The target is the BRCT domain of DNA ligase from Trichormus variabilis.

Target sequence: NANLKLVGKTFVITGTLPTLKRDEAKALIQKAGGKITESVSKKTDYLVVGEDAGSKLEKAQTLGIKQLSEAELLKILA

Starting nanobody (VHH), numbered sequentially along the chain: QVQLVESGGGLVQPGGSLRLSCAASGFTFNKYSMNWVRQPPGKGLEWVSGINDKGTRTTYADSVEGRFTIIRDNDKKMVYLQMTSLKTEDTAVYYCARYSYDDDEPVHLHEGQGTQVTVSS

Computed backbone of the complex, before any changes:
């Protein structure tokens, strides 16, 4: 099963994820067709949020960007 | 080659408990987060729980949080799923799984043969 469930979606990752290293999460998102960027903007579809998230979380909240936990990301990719 | 062997499934009544085990080999076990996923009858895979490489952090699907506990033993290369307060909707084949993020293939799970859990009156 080609897991391209994230095609057309743009993601930013912030903070420390519970089980995945940052590079592992990026690889999963990219292999599923998603795009990773380093800055939150109005074009960002999701912020993947771990612990100790910094200014990216604040900006995402201000812009109304949807948030995903690691658990929610893994659920989508299962 | 990655090998994951699940065991410990069975028939239990609602409200019961069961502990699943997974023996891992063929990869550097302590470098990977590990997961349990399940396949209910006639449905696709559902992610259930994950645990980081060191065993210090865990995550759970909403449907199982508070009832299931994932544990790992890096010395024995084992993953466990302690299930309590089981419900009929927990009926599924359970797989120990590792996501692929460091090979040339599309995203997929490495999983074993699975172990059947049936929760029925």
């Amino acid at each position: 099963n080609a897991n391209l469930k994230l095609v057309g979606k743009t993601f930013v990752i912030t903070g420390t994820l519970p089980t995945l290293k940052r590079d592992e999460a990026k690889a999963l998102i990219q292999k599923a067709g998603g795009k990773i960027t380093e800055s939150v903007s109005k074009k960002t579809d999701y912020l993947v949020v771990g612990e100790d998230a910094g200014s990216k979380l604040e900006k995402a909240q201000t812009l109304g960007i949807k948030q995903l936990s690691e658990a929610e990301l893994l659920k989508i990719l299962a | 080659q990655v090998q994951l062997v699940e065991s410990g499934g069975g028939l239990v009544q609602p409200g019961g408990s069961l502990r699943l085990s997974c023996a891992a080999s063929g990869f550097t076990f302590n470098k990977y987060s590990m997961n349990w996923v399940r396949q209910p009858p006639g449905k696709g895979l559902e992610w259930v729980s994950g645990i980081n490489d060191k065993g210090t952090r865990t995550t759970y699907a909403d449907s199982v949080e508070g009832r299931f506990t994932i544990i790992r033993d890096n010395d024995k290369k084992m993953v466990y799923l302690q299930m309590t307060s089981l419900k009929t909707e927990d009926t599924a084949v359970y797989y120990c799984a590792r996501y692929s993020y460091d090979d040339d293939e599309p995203v997929h799970l490495h999983e074993g043969q699975g172990t059947q859990v049936t929760v029925s009156s």

All structures and binding outcomes described here are computed predictions rather than measurements.

## Candidate 1: p.Asn52Ser

If p.Asn52Ser is introduced into the binder, binding is predicted to weaken. Both asparagine and serine rest against target Thr19, so the contacts do not explain the loss, although the shorter serine may fill the space less well. The starting nanobody remains the working design.

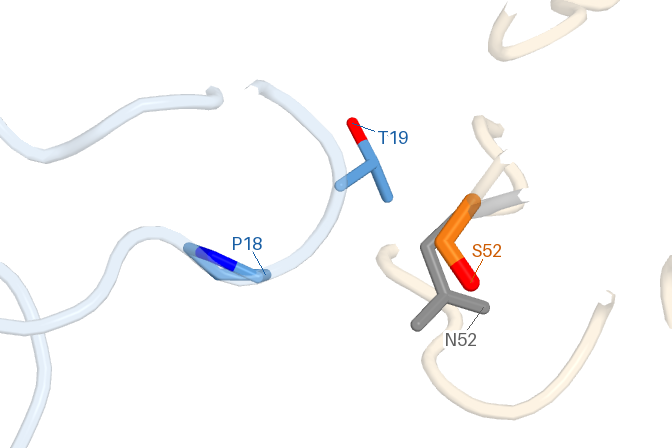
The p.Asn52Ser site, with the old side chain in gray, the new one in orange and target Pro18 and Thr19 in blue. Dashes in these pictures mark polar contacts in a single prediction; a bond that most other predictions lack is treated as absent in the text.

## Candidate 2: p.Asn52Leu

If p.Asn52Leu is made, predicted binding is likely to be poorer. Binder Asn52 lies against target Thr19, whereas the leucine variant cannot be placed reliably on the target. Exchanging a polar amide for a hydrophobic group may be unfavorable here, but there are no dependable new contacts to confirm this. Asn52 stays.

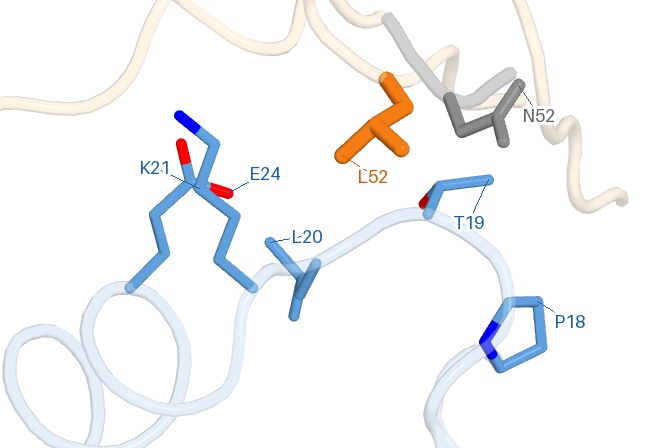
The p.Asn52Leu site with target Pro18, Thr19, Leu20, Lys21 and Glu24.

## Candidate 3: p.Val107Pro

With p.Val107Pro in place, the modelled binder appears to outbind the working design. Valine, in the binder's long CDR3 loop, lies against target Asn3, Leu28 and Lys31, while proline only grazes that lysine. Reduced contact does not explain a gain, but proline restricts the backbone and may favor a useful loop shape. The replacement is carried forward.

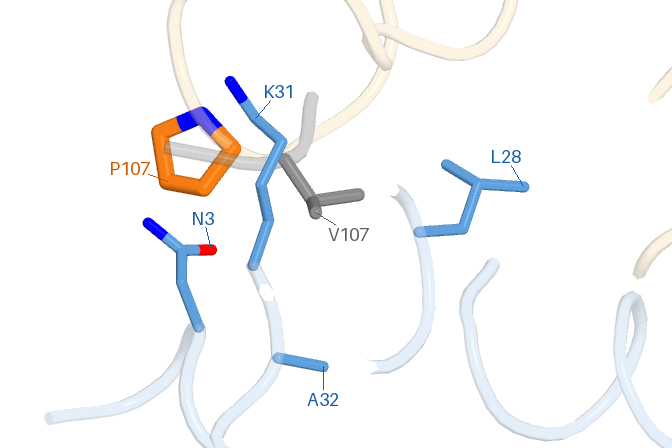
The p.Val107Pro site with target Asn3, Leu28, Lys31 and Ala32.

## Candidate 4: p.Tyr101Val, p.Glu105Leu, p.His108Phe

If p.Tyr101Val, p.Glu105Leu and p.His108Phe are introduced together, binding is expected to weaken sharply. Binder Tyr101 covers target Leu20, Glu24 and Leu28, whereas Val101 only brushes target Lys31. Leu105 preserves the backbone hydrogen bond to that lysine. Phe108 exchanges histidine's faint contact with target Asn3 for packing against Leu74, Leu77 and Ala78. Losing the tyrosine may outweigh this new hydrophobic contact, but the effects are not separated here. None of the replacements is kept.

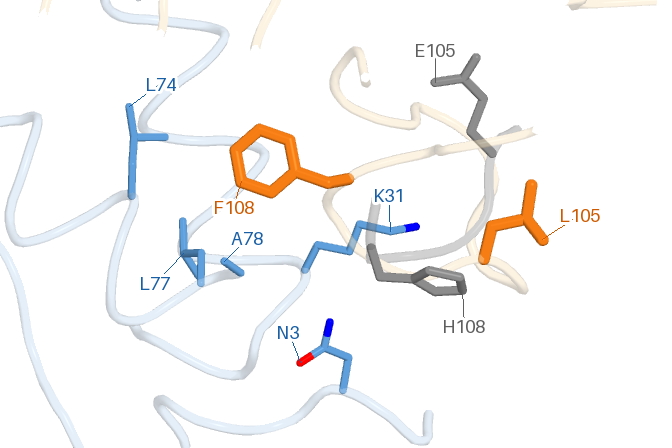
The p.His108Phe and p.Glu105Leu sites with target Asn3, Lys31, Leu74, Leu77 and Ala78.

## Candidate 5: p.Tyr101Val

If p.Tyr101Val is made alone, binding is predicted to be far poorer. Valine meets target Glu24 and Ala27 but gives up the ring's packing against Leu20 and Leu28. Binder Thr59 also gains contact with target Thr19. In this loop context, the smaller side chain probably leaves too much hydrophobic surface uncovered. The working design is unchanged.

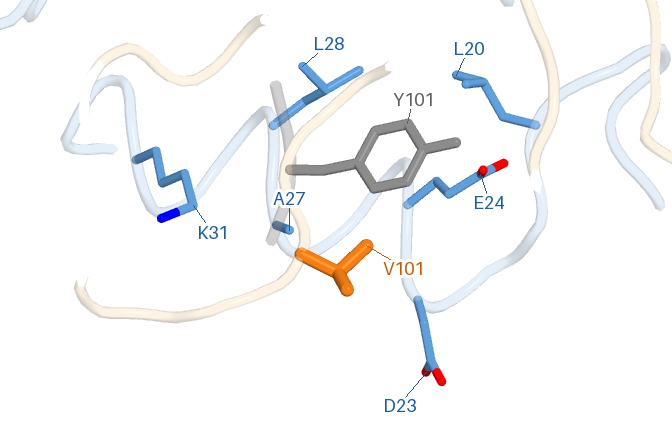
The p.Tyr101Val site with target Leu20, Glu24, Ala27 and Leu28 among the residues drawn.

## Candidate 6: p.Ile51Val, p.Asn52Arg, p.Tyr101Phe

With p.Ile51Val, p.Asn52Arg and p.Tyr101Phe in place, the binder is predicted to fall far short of the working design. Beforehand, binder Ile51 skims target Thr19, Asn52 rests on it, and Tyr101 covers target Leu20, Glu24 and Leu28. The variant has no trustworthy bound arrangement, so the loss cannot be traced to a contact or a single replacement. All three are dropped.

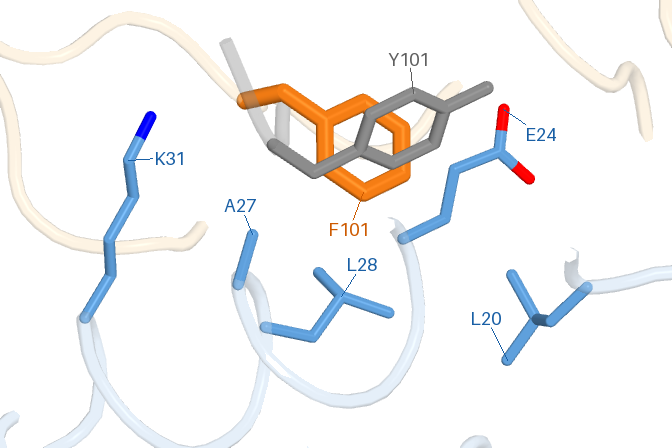
The p.Tyr101Phe site with target Leu20, Glu24, Ala27, Leu28 and Lys31.

## Candidate 7: p.Lys31Asp

If p.Lys31Asp is introduced into the binder, computed binding weakens. This position in the binder's CDR1 loop makes only marginal contact with target Lys21 and Glu24, before and after. The charge reversal could alter longer-range electrostatics, but those neighbors carry opposite charges and the contacts offer no clear explanation. The binder keeps its lysine.

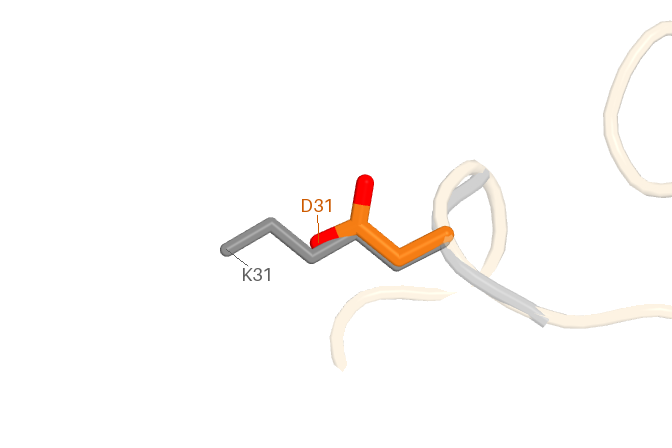
The binder's p.Lys31Asp site, with no target residue close enough to be drawn.

## Candidate 8: p.Arg57Lys

If p.Arg57Lys is made, binding is expected to be much poorer. Arginine, in the binder's CDR2 loop, rests on target Pro18, hydrogen-bonds to its backbone and forms a salt bridge with target Glu51. Lysine retains only the packing, while binder Pro107 gains contact with target Ala32. Positive charge alone seems insufficient, perhaps because lysine lacks arginine's broad array of hydrogen-bond donors. Arg57 is retained.

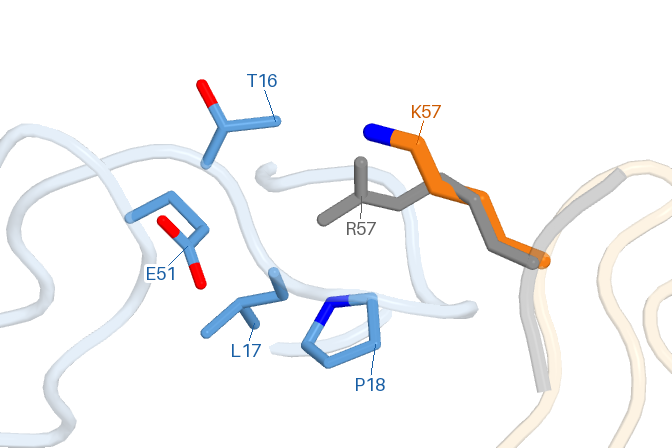
The p.Arg57Lys site with target Thr16, Leu17, Pro18 and Glu51.

## Candidate 9: p.Glu105Tyr

With p.Glu105Tyr in place, the modelled binder appears to underperform the working design. Position 105 keeps its backbone hydrogen bond to target Lys31, but another such bond to that lysine passes from binder Asp102 to Asp103. Binder Leu45 and His108 gain contacts with target Ala78 and Ala32, respectively. These shifts suggest an altered fit without clearly explaining the loss. The replacement is set aside.

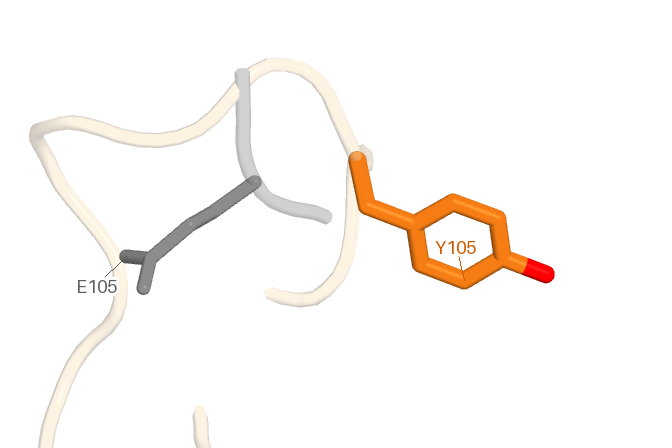
The p.Glu105Tyr site, with the old binder laid onto the new pose and no target residue near enough to draw.

## Candidate 10: p.Glu105Trp

If p.Glu105Trp is introduced, binding is predicted to weaken greatly. Tryptophan leans against target Lys31, but the backbone hydrogen bond present with glutamate is gone. The bulky indole may displace the loop from the geometry that this bond needs. Glu105 stays in the working design.

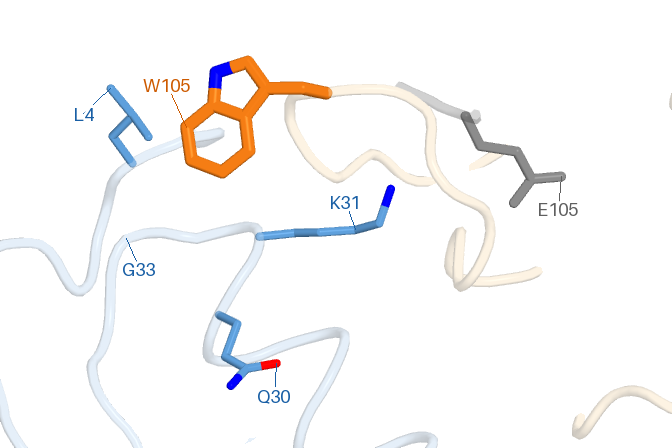
The p.Glu105Trp site with target Leu4, Gln30, Lys31 and Gly33, the old binder being laid onto the new pose.

## Candidate 11: p.Tyr101Val, p.Asp103Pro, p.His108Phe

If p.Tyr101Val, p.Asp103Pro and p.His108Phe are made together, predicted binding is likely to be better. Binder Val101 sits against target Glu24 and Ala27, where tyrosine covered Leu20, Glu24 and Leu28. Position 103 only grazes target Lys31 with either residue. Phe108 trades a slight contact with target Asn3 for the hydrophobic helix surface at Leu74 and Ala78.

Elsewhere, binder Ser33 gains a hydrogen bond to the backbone of target Thr19, and binder Tyr99 now packs against and hydrogen-bonds to that threonine. The salt bridge from binder Asp53 to target Lys21 is lost, as are the hydrogen bonds from Arg57 and Tyr99 to the target backbone at Pro18 and Leu74, respectively.

Candidate 4 shares Val101 and Phe108, so the difference lies in adding Pro103, keeping Glu105, or both. Proline may shape the loop to suit the other replacements, but it is not tested alone. All three are carried forward.

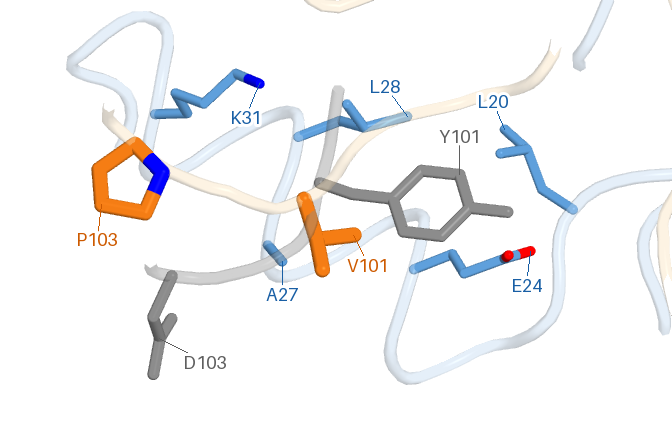
The p.Tyr101Val and p.Asp103Pro sites with target Leu20, Glu24, Ala27, Leu28 and Lys31.

## Candidate 12: p.Thr56Asn

With p.Thr56Asn in place, the binder is expected to bind far less well than the working design. Neither residue has a persistent contact with the target, yet binder Tyr99 loses its packing against target Thr19. The effect is probably indirect, perhaps through the shape of CDR2. Thr56 is retained.

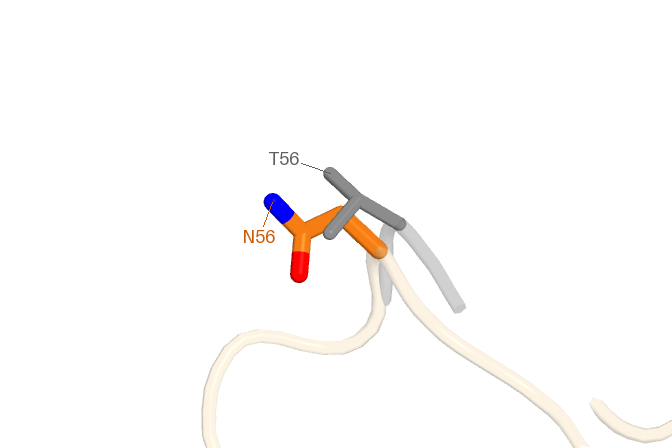
The p.Thr56Asn site, with no target residue close enough to be drawn.

## Candidate 13: p.Ser33Ala

If p.Ser33Ala is introduced into the binder, binding is predicted to improve. Alanine keeps the packing against target Thr19 while giving up serine's hydrogen bond to its backbone. That bond may not repay the cost of removing water from a hydroxyl, making a methyl group the better fit. Ala33 joins the working design.

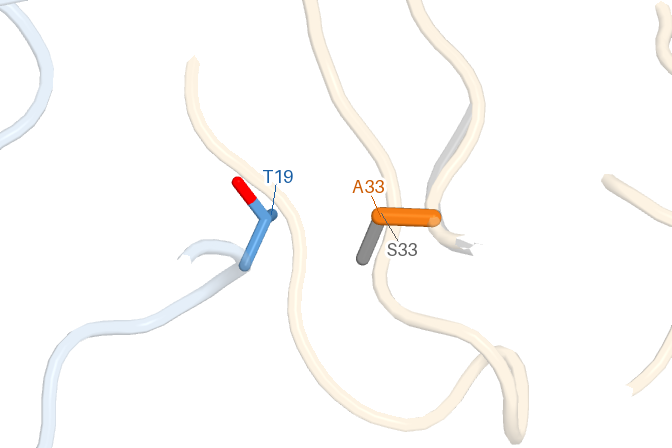
The p.Ser33Ala site with target Thr19.

## Candidate 14: p.Arg57Thr

If p.Arg57Thr is made, binding is expected to be comparable. Threonine loses the salt bridge to target Glu51 but still rests on Pro18, and it forms the hydrogen bond to the Pro18 backbone that arginine now lacks. Together with the lysine result, this suggests that the position needs a polar interaction as well as packing, though not necessarily a charge. Arg57 stays.

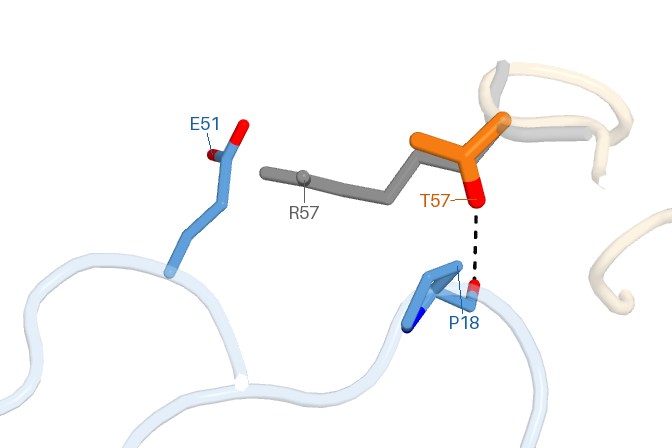
The p.Arg57Thr site with target Pro18 and Glu51.

## Candidate 15: p.Pro103Tyr

With p.Pro103Tyr in place, the modelled binder appears to match the working design. Tyrosine lies against target Lys31, which proline scarcely reaches. The added contact may offset lost rigidity, or the position may simply be tolerant. Proline thus seems dispensable at this stage, but it remains in the working design.

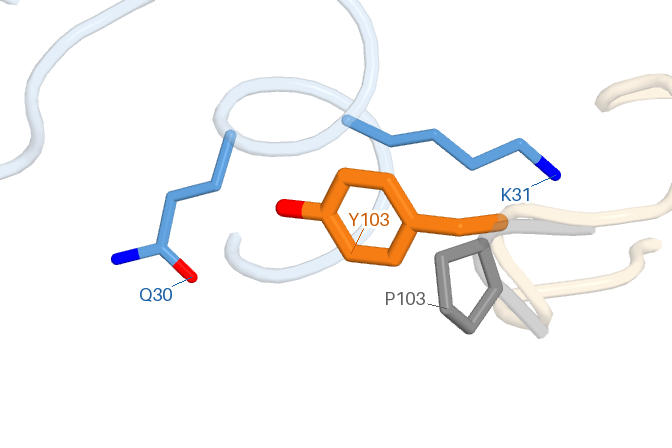
The p.Pro103Tyr site with target Gln30 and Lys31.

## Candidate 16: p.Asp102Ser

If p.Asp102Ser is introduced, computed binding stays about the same. Both residues make a backbone hydrogen bond to target Lys31, which suggests that main-chain placement matters more here than negative charge. The replacement is not adopted.

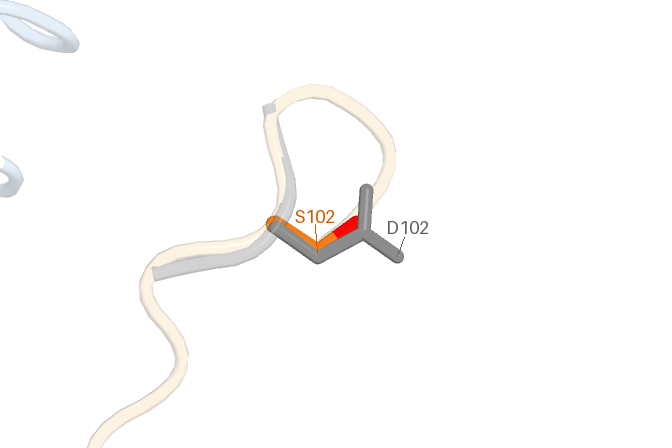
The p.Asp102Ser site, with no target residue near enough to draw.

## Candidate 17: p.Ile51Leu, p.Asn52Ile, p.Pro107Ala

If p.Ile51Leu, p.Asn52Ile and p.Pro107Ala are made, binding is predicted to be far poorer. Binder position 51 still skims target Thr19, position 52 still rests on it, and position 107 still brushes target Leu28, Lys31 and Leu77. Binder Ala33, however, loses its packing against Thr19. A disturbed fit there or a looser CDR3 could contribute, but no replacement can be singled out. None is kept.

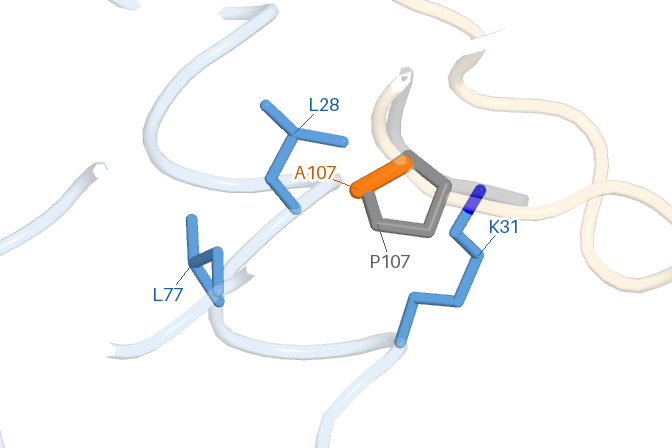
The p.Pro107Ala site with target Leu28, Lys31 and Leu77.

## Candidate 18: p.Lys31Asp, p.Asp104Asn, p.Glu105Tyr

With p.Lys31Asp, p.Asp104Asn and p.Glu105Tyr in place, the binder is predicted to bind about as well as the working design. Binder position 31 still grazes target Lys21, position 104 still lacks a lasting contact, and position 105 keeps its backbone hydrogen bond to target Lys31. Asp31 and Tyr105 are each unfavorable alone in an earlier design, so the combination or the changed background may absorb their cost. The contacts do not show which, and the working design is unchanged.

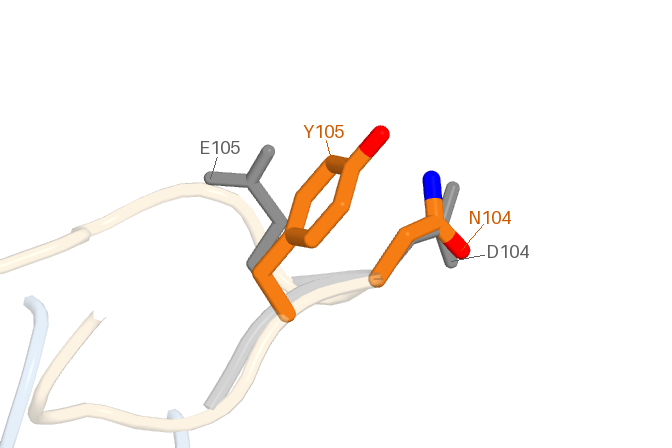
The p.Glu105Tyr and p.Asp104Asn sites, with no target residue close enough to be drawn.

## Final design

The best design overall is candidate 13, carrying p.Ser33Ala, p.Tyr101Val, p.Asp103Pro, p.Val107Pro and p.His108Phe. It is predicted to bind far better than the starting nanobody, and its interface is modelled with confidence.

Final sequence: QVQLVESGGGLVQPGGSLRLSCAASGFTFNKYAMNWVRQPPGKGLEWVSGINDKGTRTTYADSVEGRFTIIRDNDKKMVYLQMTSLKTEDTAVYYCARYSVDPDEPPFLHEGQGTQVTVSS

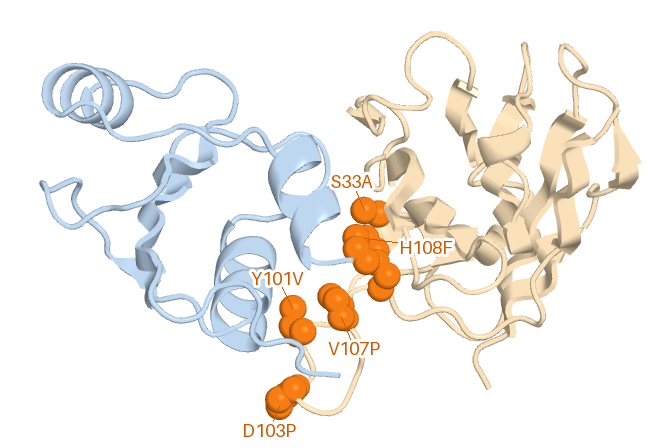
The whole final complex, with the target in pale blue, the binder in pale orange and side chains that differ from the start as orange spheres.

## What the target wants from a binder

At the target's Pro18–Thr19 loop, the predictions favor a small nonpolar residue at binder position 33 and asparagine at 52. Position 57 does best with packing plus a polar bond, from either arginine or threonine. Binder Tyr99 links this loop to the target helices, hydrogen-bonding to Thr19 and lying against Thr19, Leu20, Leu28 and Leu74.

On those helices, the favored design uses aromatic side chains, with binder Trp47 against target Ala71 and Leu74, and binder Phe108 against Leu74 and Ala78. Trp47 and Tyr99 are never varied, so their roles are inferred from contacts. Binder positions 100, 102 and 105 hold target Lys31 through backbone hydrogen bonds, in a loop that benefits from proline at 107 and tolerates serine at 102 or tyrosine at 103. Valine at 101, against target Glu24 and Ala27, is favored only when introduced with Pro103 and Phe108.

The predictions argue against serine or leucine at binder position 52, asparagine at 56, lysine at 57, tryptophan at 105, and shrinking Tyr101 to valine on its own.